# Designing a nanobody against a Bacillus cyclic nucleotide-binding protein

The target comes from a cyclic nucleotide-binding domain-containing protein of the Bacillus cereus group: MKKICNSIKLAEYMKQNNIDSFFSNDMKPYMELIFFKKNEFICRENEEIDYLFFFVEGKAKAFNTLSNGKSVLLCFYDSLQLLGDVELIHSQKTASNVQVMADSYCVGLPLGKVRHQLFHDAKFL

The starting binder is a nanobody of 118 residues: QVQLVESGGGLVQPGGSLRLSCVDSRSPGRYLFRNWYRQAPGKERELVAALSSKGKASYADSVKGRFTISRDNAKNTVYLQMRDLKPEDTAVYYCNLETASPDEPDPWGQGTQVTVSS

The site centers on the target's N-terminal loop, including Lys2, Ile4, Cys5 and Asn6, and the helix carrying Ile8, Lys9 and Glu12. Nearby lie its strand residues Phe35 and Tyr105 and loop residues Lys37 and Asp103.

Nobody has measured binding here, and every structure and outcome is a computed prediction. Each round makes substitutions in the parent sequence, the best design so far. Numbering runs sequentially along each chain and follows no antibody scheme.

## 1. R30Y and F33V

How would binding shift if the binder took on R30Y and F33V in CDR1? It would likely weaken sharply.

In the parent sequence, Arg30 forms a salt bridge with target Asp103, while Phe33 rests against target Ile4 and Lys9. The variant cannot be placed reliably on the target, and losing either the charge or the ring could be responsible.

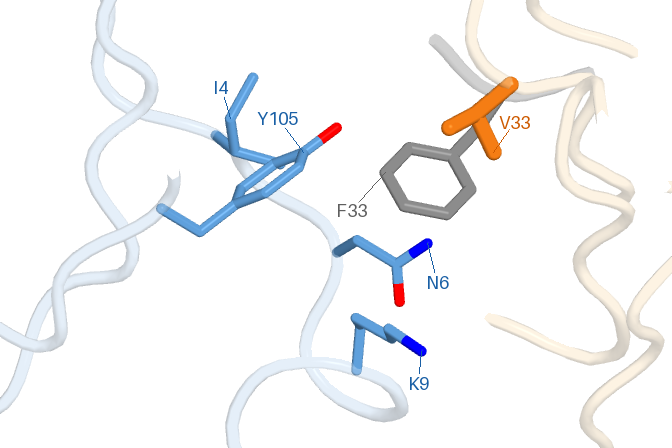
F33V laid onto the parent's pose, with the old side chain gray, the new one orange and target Ile4, Asn6, Lys9 and Tyr105 blue. In every panel, a dashed line is a polar contact in that particular model; the text follows the consensus of the predictions, so the two can differ.

## 2. P28V

True or false: does the P28V variant bind less tightly than the parent sequence? False; predicted binding is roughly equal.

Neither proline nor valine keeps a steady contact with the target from this CDR1 position, which probably explains the indifference. Pro28 stays.

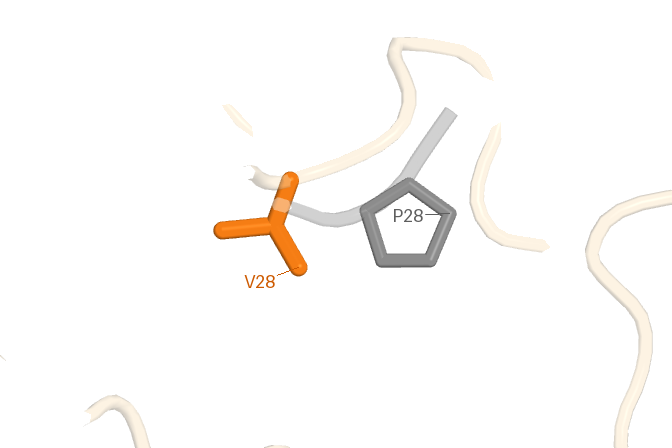
P28V, with no target residue near enough to draw.

## 3. R30N and E98D

Do R30N and E98D leave the target bound more firmly? No, about as firmly in the model.

Binder Asn30 gives up the salt bridge to target Asp103 but also escapes the like charge of target Lys37. In CDR3, Glu98 hydrogen-bonds to the backbone of target Cys5, whereas the shorter Asp98 leans on target Ile4. Gains and losses may cancel, and neither substitution is kept.

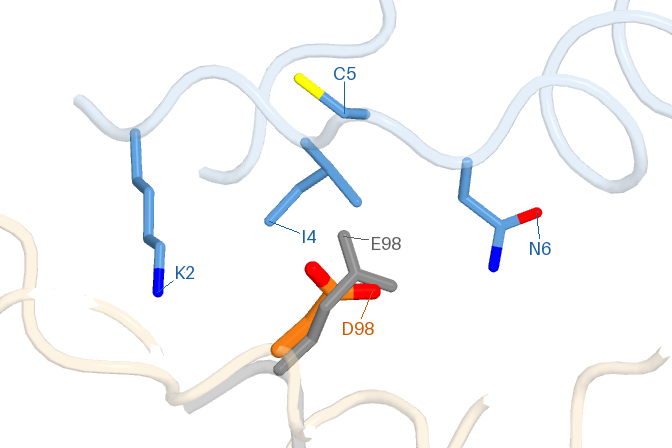
E98D beside target Lys2, Ile4, Cys5 and Asn6.

## 4. T99L and P102A

What happens to affinity when T99L and P102A enter CDR3? Predicted affinity rises, and both join the parent sequence.

Binder Leu99 keeps the backbone hydrogen bond to target Lys2 but loses the one made by threonine's side chain. Binder Ala102 lies against that lysine, as proline does. These contacts do not explain the gain, and neither substitution can claim it alone.

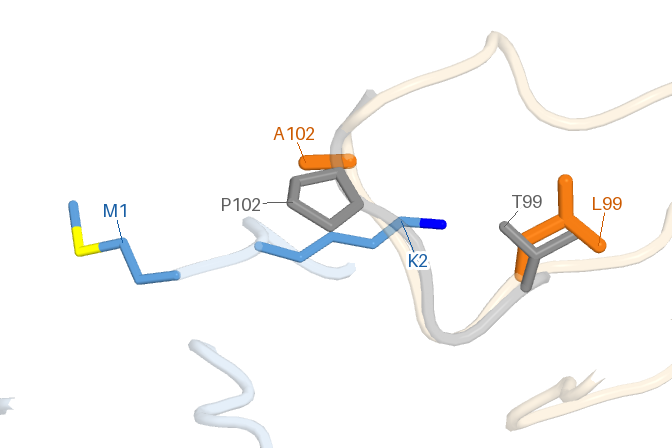
T99L and P102A beside target Met1 and Lys2.

## 5. A100L

Would A100L be a step backward for this binder? Yes, predicted binding worsens greatly.

Ala100 in CDR3 only grazes target Lys2 and Phe35, while leucine presses against Phe35. Greasy contact with an aromatic ring is often favorable, but perhaps the loop cannot comfortably house this much bulk. Alanine stays.

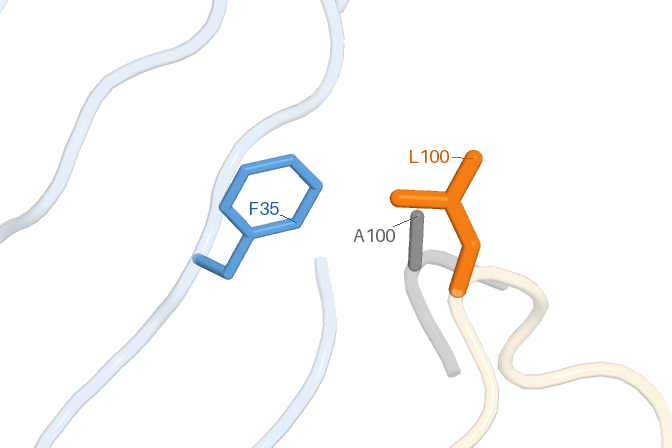
A100L beside target Phe35.

## 6. L32M and L99F

Do L32M and L99F tend to improve or spoil binding? They are predicted to spoil it badly.

The parent's Leu32, in CDR1, nestles against target Ile4 and Phe35, and its Leu99 backbone bonds to target Lys2. With flexible methionine and bulky phenylalanine in their places, no dependable arrangement emerges. Either could be at fault, and both are dropped.

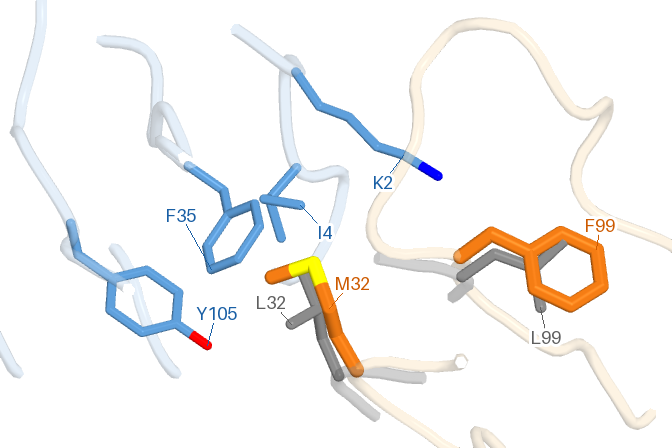
L32M and L99F with target Lys2, Ile4, Phe35 and Tyr105.

## 7. E98N

How would binding shift if the binder took on E98N? It would probably strengthen greatly, so Asn98 is carried forward.

Asparagine keeps glutamate's hydrogen bond to the backbone of target Cys5, adds one to target Asn6 and settles against target Ile4. Elsewhere, binder Phe33 now reaches target Tyr105, and binder Asn35 bonds to target Asn6. A neutral amide both donates and accepts hydrogen bonds, which plausibly suits this uncharged stretch of loop.

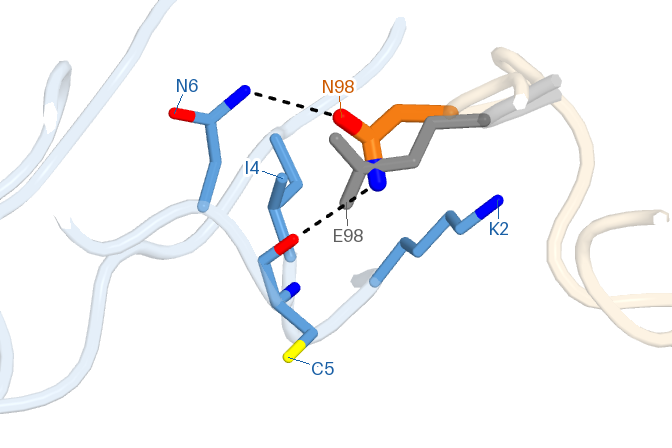
E98N beside target Lys2, Ile4, Cys5 and Asn6.

## 8. N98D

Is it true or false that the N98D variant binds less tightly than the parent sequence? True, it is expected to bind less tightly.

Binder Asp98 merely brushes target Lys2 and Ile4, without the hydrogen bonds to Cys5 and Asn6. The contacts just gained by binder Phe33 and Asn35 vanish, as does the bond from binder Ser58 to target Glu12. Aspartate has nearly asparagine's shape, so its charge or lack of a donor is the likely cause. Asn98 stays.

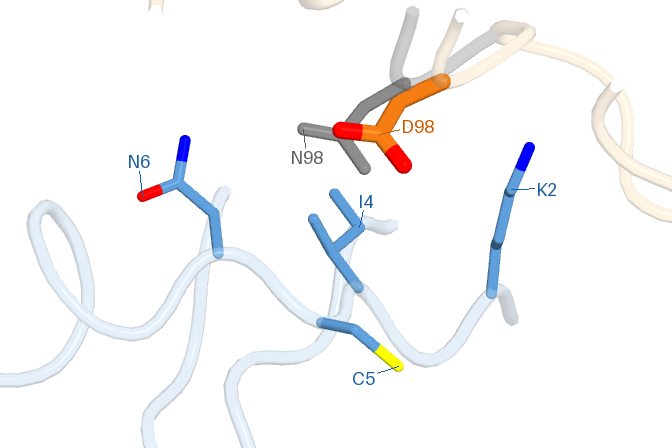
N98D beside target Lys2, Ile4, Cys5 and Asn6.

## 9. Y59M and D106T

Is the target held more firmly with Y59M and D106T? No, far less firmly in the prediction, and both are discarded.

Position 59 in CDR2 skims target Ile8 with either side chain. In CDR3, Thr106 loses aspartate's salt bridge to target Lys2, and binder Leu99, Ser101 and Ala102 also let go of that lysine, although binder Pro105 now meets target Cys5. The bridge may anchor the loop, but this pairing cannot prove it.

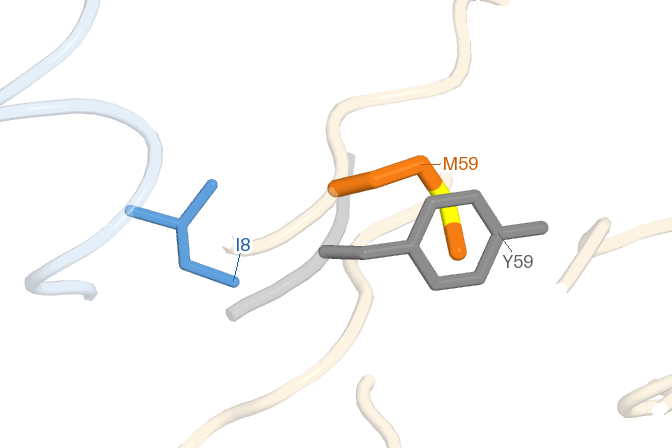
Y59M beside target Ile8.

## 10. L99M

What happens to affinity when L99M is introduced? Computed affinity holds about steady.

Binder Met99 makes only glancing contact with target Lys2 and Ile4, and leucine's backbone hydrogen bond to Lys2 is gone. That bond alone therefore seems not to be decisive. The parent sequence keeps Leu99.

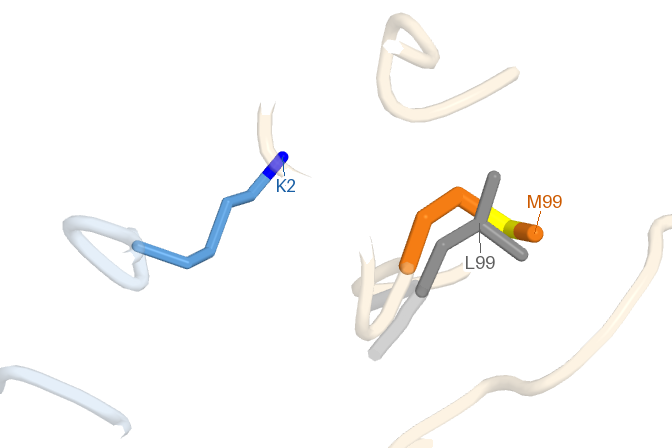
L99M beside target Lys2.

## 11. F33Y and D106P

Would F33Y with D106P be a step backward? Yes, a large one for predicted binding.

The nanobody docks differently. Its Phe33 sits against target Ile4, Lys9 and Tyr105, but Tyr33 meets target Ala62, Leu74, Cys75 and Tyr77, hydrogen-bonding to the last. Binder Pro106 loses the salt bridge to target Lys2 and finds no lasting partner. Either substitution might dislodge the binder, and neither is retained.

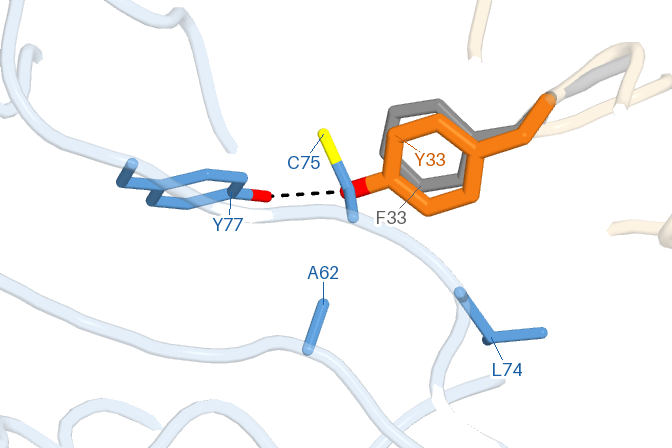
F33Y with the old binder laid onto the new pose, beside target Ala62, Leu74, Cys75 and Tyr77.

## 12. L99Y

Does the L99Y substitution tend to improve or spoil binding? In the model it tends to spoil it.

Binder Tyr99 preserves the backbone bond to target Lys2, but neighboring Asn98 loses its bond to the backbone of target Cys5. Since methionine is tolerated here, the broad, rigid ring may be nudging the loop out of place. Leucine stays.

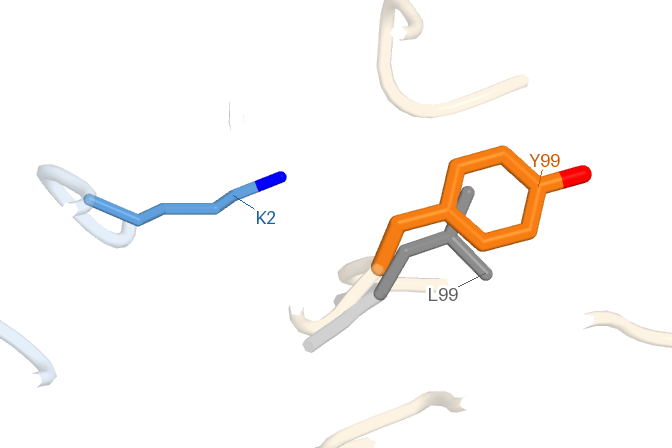
L99Y beside target Lys2.

## 13. L32D and F33M

How would binding shift with L32D and F33M? It would likely weaken severely, so both are dropped.

Together, binder Leu32 and Phe33 cover target Ile4, Lys9, Phe35 and Tyr105. The variant has no trustworthy placement. Burying a carboxylate on this largely greasy surface should be costly, though removing the ring may also contribute.

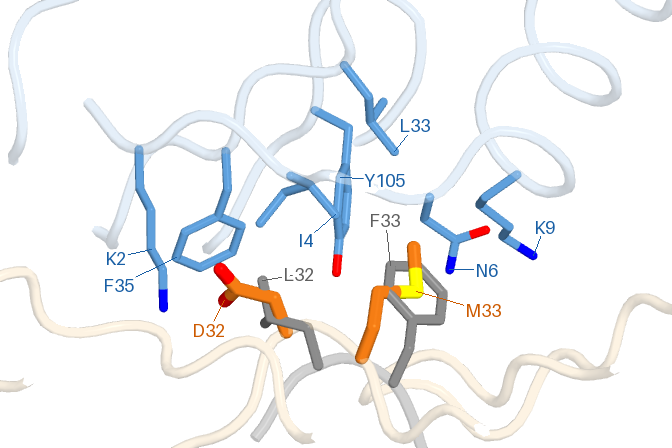
L32D and F33M among target residues including Ile4, Lys9, Phe35 and Tyr105.

## 14. F33R

True or false: does the F33R variant bind less tightly than the parent sequence? True, far less tightly by prediction.

Binder Phe33 fits against target Ile4, Lys9 and Tyr105, whereas arginine leaves the complex uncertain. Its positive charge probably suits neither the nonpolar surface nor the nearby lysine. The parent sequence stands.

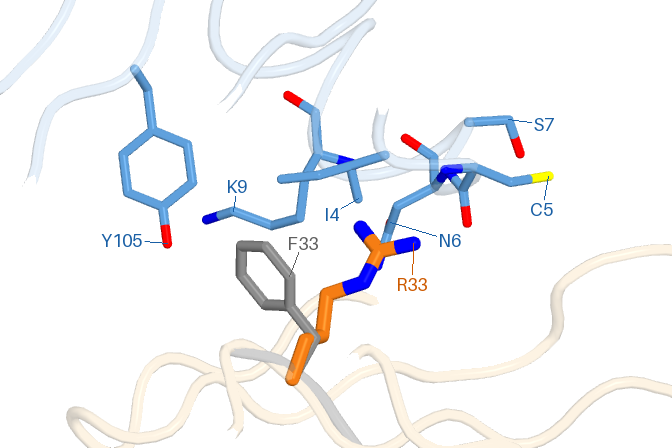
F33R laid onto the parent's pose, near target Ile4, Asn6, Lys9 and Tyr105.

## 15. F33K

Does F33K leave the target bound more firmly? No, modelled binding is much weaker, and Phe33 stays.

Again the model cannot settle on a position for the binder. Lysine has a long hydrocarbon stem, but it presumably cannot replace a flat ring against target Ile4 and Tyr105 while bringing a like charge to target Lys9.

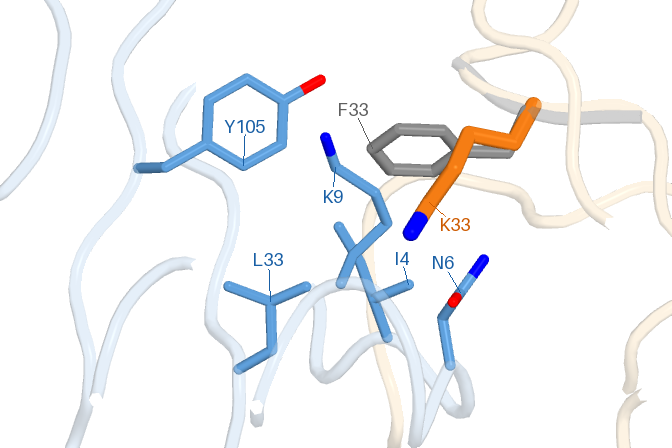
F33K laid onto the parent's pose, near target Ile4, Asn6, Lys9 and Tyr105.

## What does this target want from a binder?

The best design carries E98N, T99L and P102A: QVQLVESGGGLVQPGGSLRLSCVDSRSPGRYLFRNWYRQAPGKERELVAALSSKGKASYADSVKGRFTISRDNAKNTVYLQMRDLKPEDTAVYYCNLNLASADEPDPWGQGTQVTVSS

It is predicted to bind far better than the starting nanobody, and its interface is modelled with confidence.

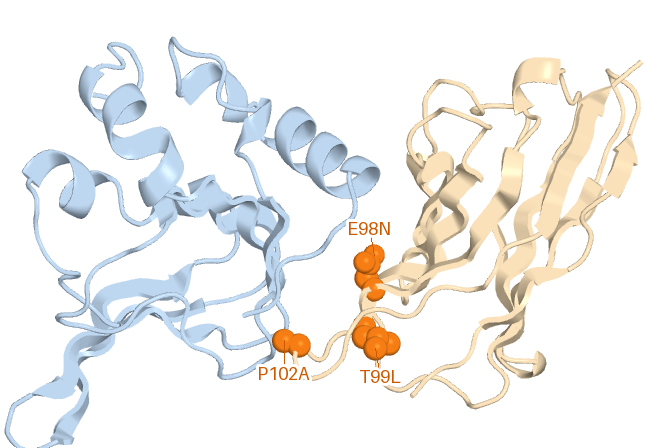
The final complex, with the target pale blue, the binder pale orange and side chains that differ from the start as orange spheres.

The predictions favor a nonpolar CDR1 patch, with Leu32 and aromatic Phe33 covering target Ile4, Phe35 and Tyr105. They favor a neutral amide at binder position 98, bonding to target Cys5 and Asn6. They also appear to favor a CDR3 that holds target Lys2 through backbone hydrogen bonds and acidic Asp106, with leucine or methionine at 99 and small alanine at 100.

In the binder, the predictions argue against positive charge at 33, acids at 98, tyrosine at 99 and leucine's bulk at 100. Adding charge at 32 or removing it at 106 also looks risky, though those substitutions appear only in pairs.